# Antibody Fv edits against a Pseudomonadota DUF4279 domain-containing protein

The surface covered by this antibody consisted mainly of target helices and a short polar loop, with leucines lying among charged and hydrogen-bonding side chains. The target was a DUF4279 domain-containing protein from Pseudomonadota, possibly one domain of it.

Target: MGVLEHSQATLRIFGDDLIPEDVSNLLGAKPTKSKKKGDKEVGKTSGKVRIAKTGSWHLHAEKREPEDLNAQIEEILSQLTNDLTIWEGLCQSYKVDMFCGLFMGNWNDGLSLSPEIMLALGQRRIVLSLDIYSRPDD

Starting Fv: VH: QVQLQESGPGLVKPSETLSLTCAVSGHSSFRGSYWGWIRQPPGRGLEWIGSISASGLTYTNPSLKSRATISVDTSKNQFSLKLNSVTAADTAVYYCARDKLLLLSWAYWGQGTLVTVSS VL: DIQLTQSPSFLSASVGDRVTIICRASQGILIALAWYQQKPGKAPKLLIYAAALLESGVPSRFSGSGSGTEFTLTISSLQPEDFATYYCQQYYKTPLTFGQGTKVEIK

Backbone model:
């Protein structure tokens, strides 16, 4: 079983009523990016205006080549509150996941998550979401 | 293995500031962990003072929040406690500790240092 | 604040005895509970985390169970090195809190 070429990890929080600063205060960190429902964004290149359909709060880890998803989850969670009642409240109010981009370099690649990382995610009620990309043809 | 060592004055006068530093060795970085201060008055139970992450995210016990400041210096692999306006009730063994990989149980402890508050 | 109450506060036991210590939380804490052993003059040592998971290097005679508001630490066959004070600790909600301790002494 081969090793993934690289990995990406993002903690994501979504909700129509989400106020990014309130989430930042609860978690104790600034997001990489955030939006309120209804925010306007203008594409830098296209000039197209997009209207945010929901509120969001995102925190990205540094990309890892070769893959190190355990380290990326660790990097994200260690910046944030470890009070589990705050996490429980967030998950009751919003959709919360750890969104993981997995990029294959071979026909058959895999990864392992440590028991500690799985327990850290589980105790915080964070859904693990995997987005798997096949190897590029070139 | 991770090793923690408390340092600071063992005797502090009432109304002054208790100041302790925890030196961390045997670990590559502060990333991925929380670092804590716990104290124990002689012959009594354990009290959590507070914790800090490498990014400076700090939590303190509300009973001590106005007097306690926890800080981190990642370039020196150290974190510190300052407790202002001490009284005899602050006499205790002070421990620094590292959590178990984001699980908030204290897997690694320093040896502890006794701080006595006395005239 | 979440108060933890241990019972008993003291117990006397002989080598080979089965020892059971109870920790009760003032509100539900799911499985966010740790157990520590402390010998005189030493720092606490983590035994159990997540209510039931044994820390690396801890003998298998130690076990933990429970969830919610009631938790148990069991020593299946007490050894001479197990005479110590035992603390539970919750990490569900800040401030983090400890039980008052259970001193296990030689009979």
């Amino acid at each position: 079983m081969g090793v993934l070429e690289h990995s990406q990890a993002t903690l994501r929080i979504f909700g129509d009523d989400l106020i990014p600063e309130d989430v930042s205060n609860l978690l104790g960190a600034k997001p990489t990016k955030s939006k309120k429902k209804g925010d306007k964004e203008v594409g830098k290149t296209s000039g197209k205006v997009r209207i945010a359909k929901t509120g969001s709060w995102h925190l990205h880890a540094e990309k890892r080549e070769p893959e190190d998803l355990n380290a990326q989850i660790e990097e994200i969670l260690s910046q944030l509150t470890n009070d589990l009642t705050i996490w429980e409240g967030l998950c009751q109010s919003y959709k919360v996941d750890m969104f993981c981009g997995l990029f294959m370099g071979n026909w058959n690649d895999g990864l392992s998550l440590s028991p500690e990382i799985m327990l850290a995610l589980g105790q915080r009620r964070i859904v693990l979401s995997l987005d798997i990309y096949s190897r590029p043809d070139d | 293995q991770v090793q923690l060592q408390e340092s600071g004055p063992g005797l502090v006068k009432p109304s002054e500031t208790l100041s302790l530093t925890c030196a961390v060795s045997g670990h590559s970085s502060f990333r991925g962990s929380y670092w804590g201060w716990i104290r124990q008055p002689p012959g009594r139970g354990l009290e959590w003072i507070g914790s800090i992450s490498a990014s400076g995210l700090t939590y303190t016990n509300p009973s001590l929040k106005s007097r306690a400041t926890i800080s981190v210096d990642t370039s020196k692999n150290q974190f510190s406690l300052k407790l202002n306006s001490v009284t005899a009730a602050d006499t205790a063994v002070y421990y620094c500790a590292r959590d178990k990989l984001l699980l908030l149980s204290w897997a690694y402890w320093g040896q502890g240092t006794l701080v006595t508050v006395s005239s | 604040d979440i108060q933890l109450t241990q019972s008993p506060s003291f117990l006397s036991a002989s080598v080979g005895d089965r020892v059971t210590i109870i920790c009760r939380a003032s509100q539900g804490i799911l499985i966010a509970l740790a157990w520590y052993q402390q010998k005189p003059g030493k720092a606490p040592k983590l035994l159990i985390y997540a209510a039931a998971l044994l820390e690396s290097g801890v003998p298998s005679r130690f076990s933990g169970s429970g969830s919610g508001t009631e938790f148990t630490l069991t020593i299946s066959s007490l050894q001479p090195e197990d005479f110590a004070t035992y603390y539970c600790q919750q990490y569900y909600k800040t401030p983090l809190t400890f039980g008052q301790g259970t001193k296990v002494e030689i009979k």

All structures and binding outcomes were computed, not measured. Numbering is sequential along each chain. Antibody residues are marked VH or VL, and unmarked residues belong to the target. Each mutant was built on and compared with the reference, the best design up to that point.

## Mutant 1

The edits were histidine in place of VH Gly32, glycine in place of VH Leu102, histidine in place of VL Tyr49 and isoleucine in place of VL Tyr92. VH Gly32 had grazed Glu74 and Ser78, and VL Tyr49 had touched Leu119. VH Leu102 had rested on Glu74, Leu77 and Ser78, its backbone hydrogen-bonded to Arg124. VL Tyr92 had engaged Leu84, Thr85 and Glu88.

The calculation strongly disfavored the mutant and gave no reliable pose. Losing several packing side chains together probably cost too much.

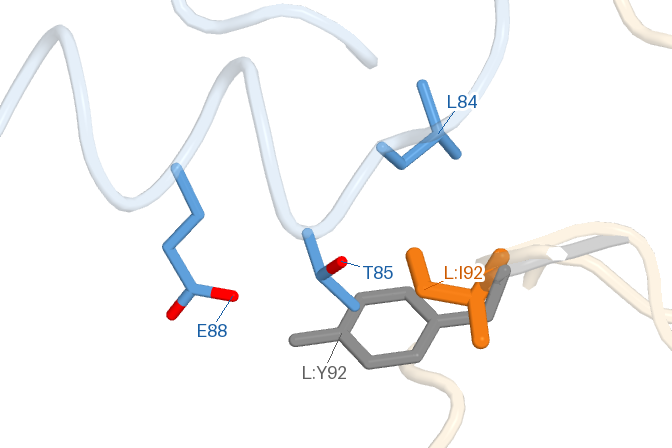
Isoleucine in place of VL Tyr92, overlaid on the earlier pose near Leu84, Thr85 and Glu88 (old side chain gray, new orange, target blue). The close-ups each come from a single predicted structure, whose polar contacts are dashed; the text goes by what most predictions agree on, which may be fewer bonds.

## Mutant 2

VH received serine in place of Tyr34, alanine in place of Ser55, glutamate in place of Asp99 and alanine in place of Leu104. VH Tyr34 had contacted Ser78, Leu80 and Asn82, VH Ser55 had brushed Gln79, and VH Leu104 had touched Asn82. VH Asp99 had no stable contact.

Predicted binding was essentially unchanged, and the reference was retained. VH Ser34 only grazed Ser78, but VH Ala55 packed against Gln79, while VH Glu99 hydrogen-bonded to Asn82 and VH Ala104 touched it. Gains and losses apparently balanced.

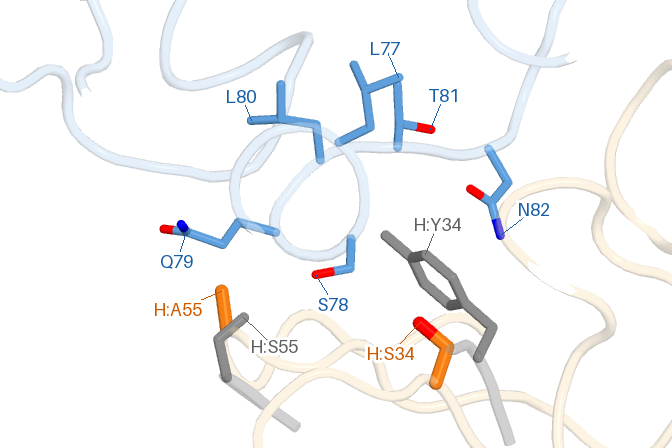
Serine in place of VH Tyr34 and alanine in place of VH Ser55, beside Leu77 through Asn82.

## Mutant 3

Asparagine was introduced in place of VH Ser53, which had skimmed Ser78, and proline in place of VH Leu101, which had leaned on Glu116.

The predicted effect was negative, and the pose was uncertain. Proline may have constrained CDR-H3, although neither edit was tested alone.

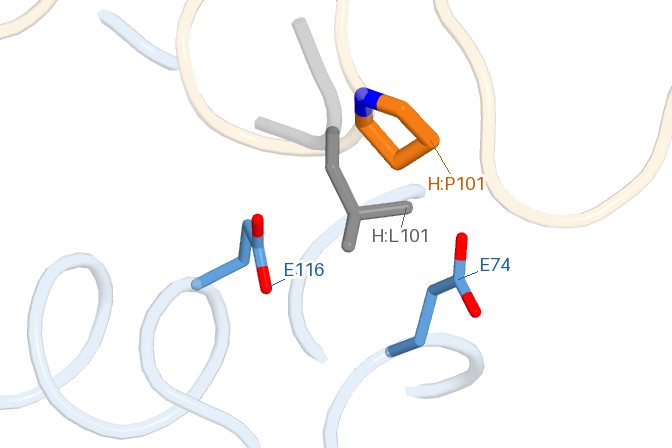
Proline in place of VH Leu101, with Glu74 and Glu116.

## Mutant 4

This mutant carried arginine in place of VH Leu102, the neighbor of Glu74, Leu77 and Ser78, and tyrosine in place of VH Leu104, the neighbor of Asn82.

The pair was predicted to destabilize the complex greatly, and no dependable pose emerged. Both larger side chains may have crowded the site, and arginine would also have brought positive charge near Arg124.

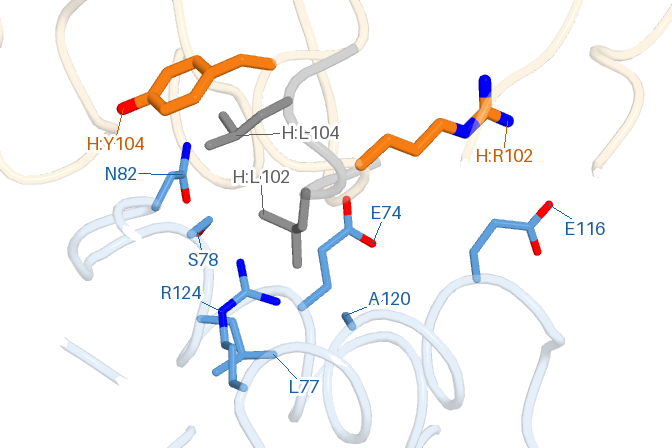
Arginine in place of VH Leu102 and tyrosine in place of VH Leu104, near Leu77, Ser78, Asn82 and Arg124.

## Mutant 5

CDR-H2 took glycine in place of VH Leu57 and arginine in place of VH Tyr59. The leucine had covered Gly28 and Leu80, and the tyrosine had packed against and hydrogen-bonded to Thr81.

Binding was predicted to weaken sharply, with no trustworthy pose. The edits probably removed support from this edge of the site.

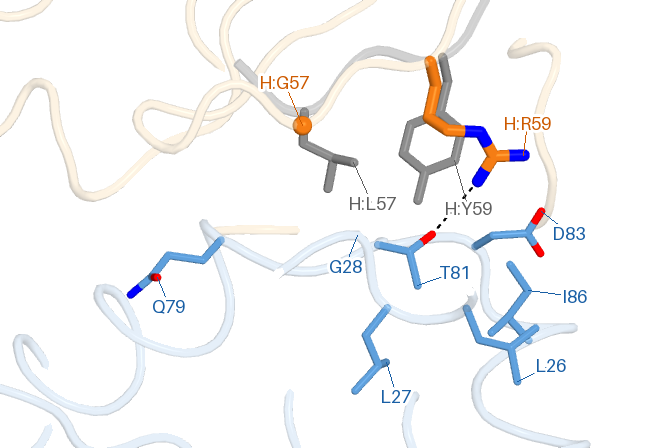
Glycine in place of VH Leu57 and arginine in place of VH Tyr59, near Gly28 and Thr81.

## Mutant 6

The edits were serine in place of VH Tyr34, asparagine in place of VH Ser53, arginine in place of VH Lys100 and isoleucine in place of VL Thr94. VH Tyr34 had contacted Ser78, Leu80 and Asn82. VH Ser53 and VH Lys100 had just reached Ser78 and Glu116, respectively, and VL Thr94 had hydrogen-bonded to Asp83 through backbone and side chain.

The set was predicted to stabilize the complex and became the reference. VH Ser34 hydrogen-bonded to Asn82, VH Asn53 bonded to the Ser78 backbone, and VH Arg100 formed a salt bridge with Glu116. VL Ile94 kept the backbone bond and packed against Asp83. Better polar pairing plausibly helped, and the presence of VH Asn53 here cast suspicion on the proline in mutant 3.

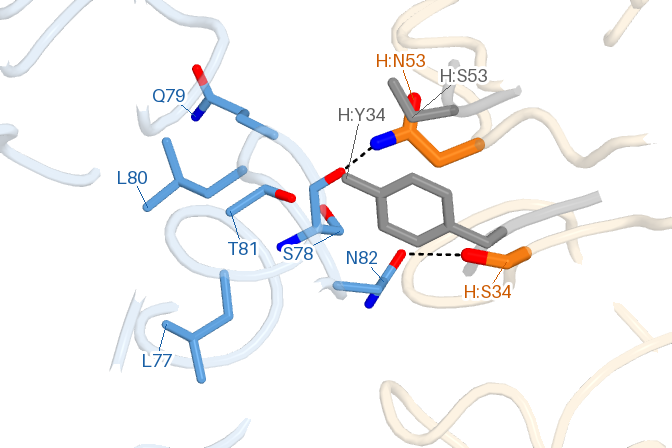
Serine in place of VH Tyr34 and asparagine in place of VH Ser53, beside Leu77 through Asn82.

## Mutant 7

Glycine in place of VH Ser34 and isoleucine in place of VH Leu104 altered two partners of Asn82. They came with arginine in place of VH Leu101, which had touched Glu74 and Glu116, and aspartate in place of VL Tyr92, which had engaged Leu84, Thr85 and Glu88.

The predicted effect was strongly negative, leaving the pose unresolved. Repulsion between the aspartate and Glu88 was one possible cause.

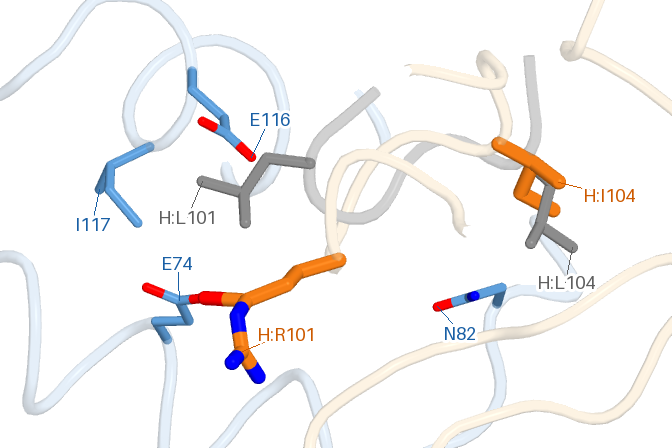
Arginine in place of VH Leu101 and isoleucine in place of VH Leu104, near Glu74, Asn82 and Glu116.

## Mutant 8

Lysine was used in place of VH Arg31, which had grazed Glu74, and methionine in place of VL Tyr92, the partner of Leu84, Thr85 and Glu88.

The calculation favored this pair, which was carried forward. VH Lys31 remained peripheral. VL Met92 lacked the Glu88 bond but packed against both Leu84 and Thr85 and paired with their backbones, and VH Leu103 gained contact with Leu84. A closer fit there may have compensated.

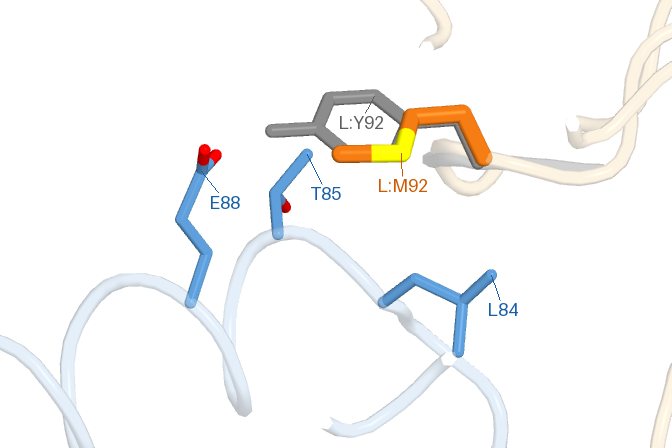
Methionine in place of VL Tyr92, with Leu84, Thr85 and Glu88.

## Mutant 9

The edits were phenylalanine in place of VH Leu102 and serine in place of VL Ala32. The leucine had packed against Leu77, Ser78 and Ala120, with backbone bonds to Asn82 and Arg124. The alanine had brushed Leu84 and Gln123.

A large weakening of binding was predicted. VL Ser32 hydrogen-bonded to Gln123 and VH Phe102 reached Glu74, but the backbone bond to Asn82 disappeared, as did packing elsewhere against Gln79, Leu84 and Leu119. The ring may have wedged the surfaces apart.

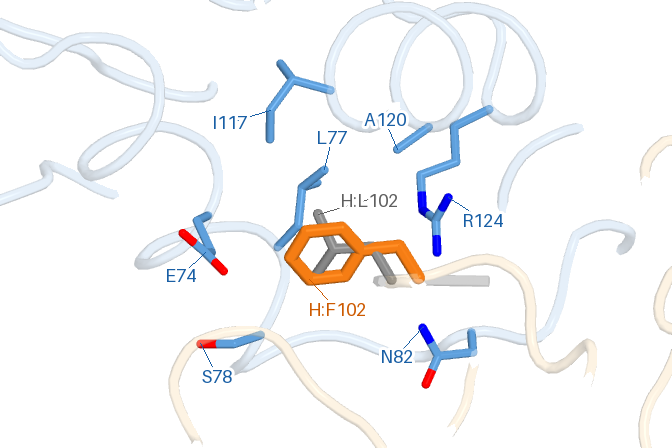
Phenylalanine in place of VH Leu102, near Leu77, Ser78, Asn82, Ala120 and Arg124.

## Mutant 10

Glycine in place of VH Ser34 and histidine in place of VH Asn53 changed the hydrogen-bond partners of Asn82 and Ser78. Tyrosine in place of VH Leu103 and asparagine in place of VL Tyr91 changed two residues that had contacted Leu84 and Gln123, the leucine also touching Leu119.

The mutant was heavily disfavored by the calculation and could not be placed reliably. Lost hydrogen bonds and added bulk were both plausible causes.

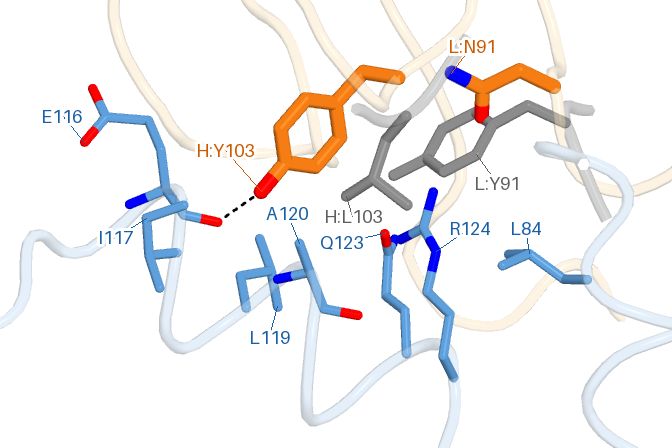
Tyrosine in place of VH Leu103 and asparagine in place of VL Tyr91, near Leu84, Leu119 and Gln123.

## Mutant 11

This mutant had asparagine in place of VH Ser34, arginine in place of VH Leu57, proline in place of VH Leu101 and asparagine in place of VL Ile94. In that order, the old residues had contacted Asn82; Gly28 and Leu80; Glu74 and Glu116; and Asp83.

Marked destabilization was predicted. VH Asn34 still bonded to Asn82, and VH Arg57 bonded to the Gly28 backbone. However, VH Pro101 and VL Asn94 only grazed the target, and bonds from VH Tyr59 to Thr81 and VH Leu102 to Asn82 vanished, suggesting widespread loosening.

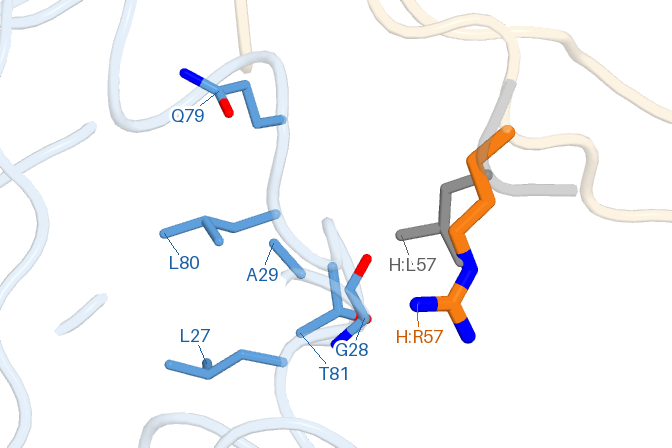
Arginine in place of VH Leu57, near Gly28, Leu80 and Thr81.

## Mutant 12

Serine in place of VH Tyr59, the partner of Thr81, was combined with threonine in place of VL Ile94, the partner of Asp83.

The edits were predicted to weaken binding. VL Thr94 regained its side-chain bond to Asp83, but VH Ser59 made no lasting contact, and VH Leu102 lost its bond to Asn82. Serine was probably too short to reach Thr81.

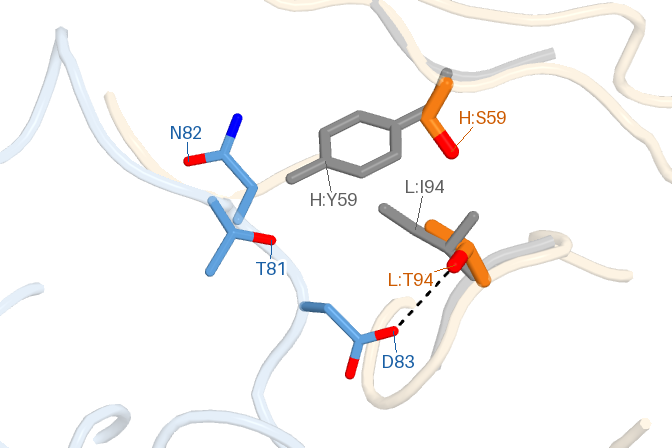
Serine in place of VH Tyr59 and threonine in place of VL Ile94, beside Thr81, Asn82 and Asp83.

## Mutant 13

The edits were leucine in place of VH Trp35, serine in place of VH Asp99, serine in place of VH Leu103 and tyrosine in place of VL Met92. The first two had no stable target contact. VH Leu103 had touched Leu84, Leu119 and Gln123, and VL Met92 had engaged Leu84 and Thr85.

The predicted effect was positive, and this mutant became the reference. VL Tyr92 restored the Glu88 bond, and VH Asn53 and VH Ser55 gained bonds to the backbones of Leu80 and Gln79. VH Ser103 merely brushed Asn82, VL Tyr91 lost its contacts, and VH Leu102 lost its Asn82 bond. The smaller VH side chains may have let the loops reseat.

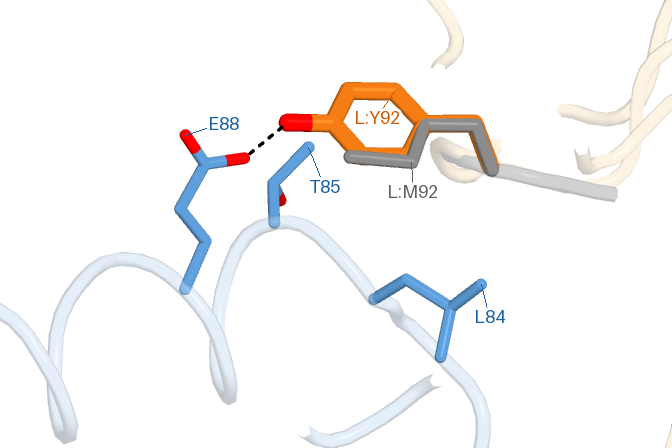
Tyrosine in place of VL Met92, with Leu84, Thr85 and Glu88.

## Mutant 14

The edits were serine in place of VH Lys31, tryptophan in place of VH Leu35, proline in place of VH Leu101 and threonine in place of VL Ile94. VH Lys31 had skimmed Glu74, and VH Leu35 had no stable contact. VH Leu101 had packed against Glu74 and Glu116, and VL Ile94 had engaged Asp83.

The calculation strongly disfavored the combination. Contacts at VH positions 31 and 35 were unchanged, but VH Pro101 only grazed Glu74, and VL Thr94 held Asp83 by its side chain alone. Lost packing and the lost backbone bond probably contributed.

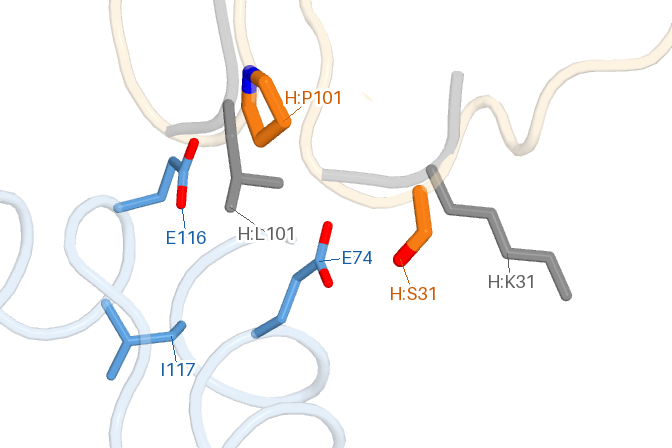
Proline in place of VH Leu101 and serine in place of VH Lys31, near Glu74, Glu116 and Ile117.

## Final design and target preferences

Mutant 13 was the best design, with a confidently modelled interface and much stronger predicted binding than the start. It differed from the start by VH Lys31, Ser34, Leu35, Asn53, Ser99, Arg100 and Ser103, and by VL Ile94.

Final Fv: VH: QVQLQESGPGLVKPSETLSLTCAVSGHSSFKGSSLGWIRQPPGRGLEWIGSINASGLTYTNPSLKSRATISVDTSKNQFSLKLNSVTAADTAVYYCARSRLLSLSWAYWGQGTLVTVSS VL: DIQLTQSPSFLSASVGDRVTIICRASQGILIALAWYQQKPGKAPKLLIYAAALLESGVPSRFSGSGSGTEFTLTISSLQPEDFATYYCQQYYKIPLTFGQGTKVEIK

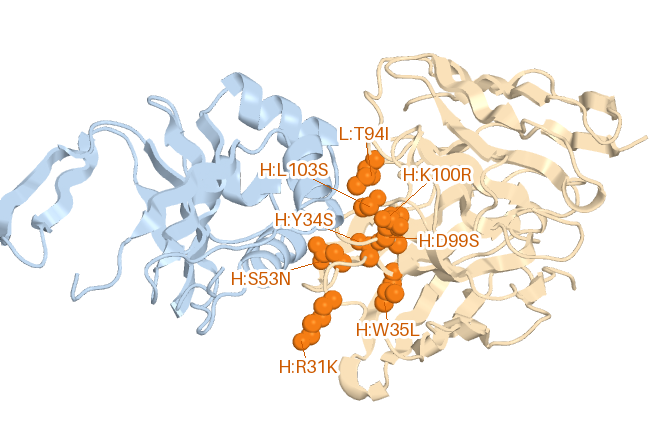
The final complex, with the target pale blue, the binder pale orange and side chains differing from the start as orange spheres.

Edits always came in groups, so preferences at single positions are inferences. The predictions favored leucine at VH 101 against Glu74 and Glu116, and at VH 102 against Leu77, Ser78 and Ala120. Along Ser78 through Asn82, they favored small hydrogen-bonding residues at VH 34, 53 and 55, flanked by VH Leu57 and VH Tyr59. In VL, they favored tyrosine or methionine at 92, packed and backbone-paired against Leu84 and Thr85, and isoleucine at 94 against Asp83.

The calculation disfavored every mutant with proline or arginine at VH 101; glycine, arginine or phenylalanine at VH 102; glycine at VH 34; isoleucine or aspartate at VL 92; or a replacement for VH Leu57 or VH Tyr59. Overall, it favored moderate-sized nonpolar side chains on the helices and well-placed hydrogen bonds along the loop.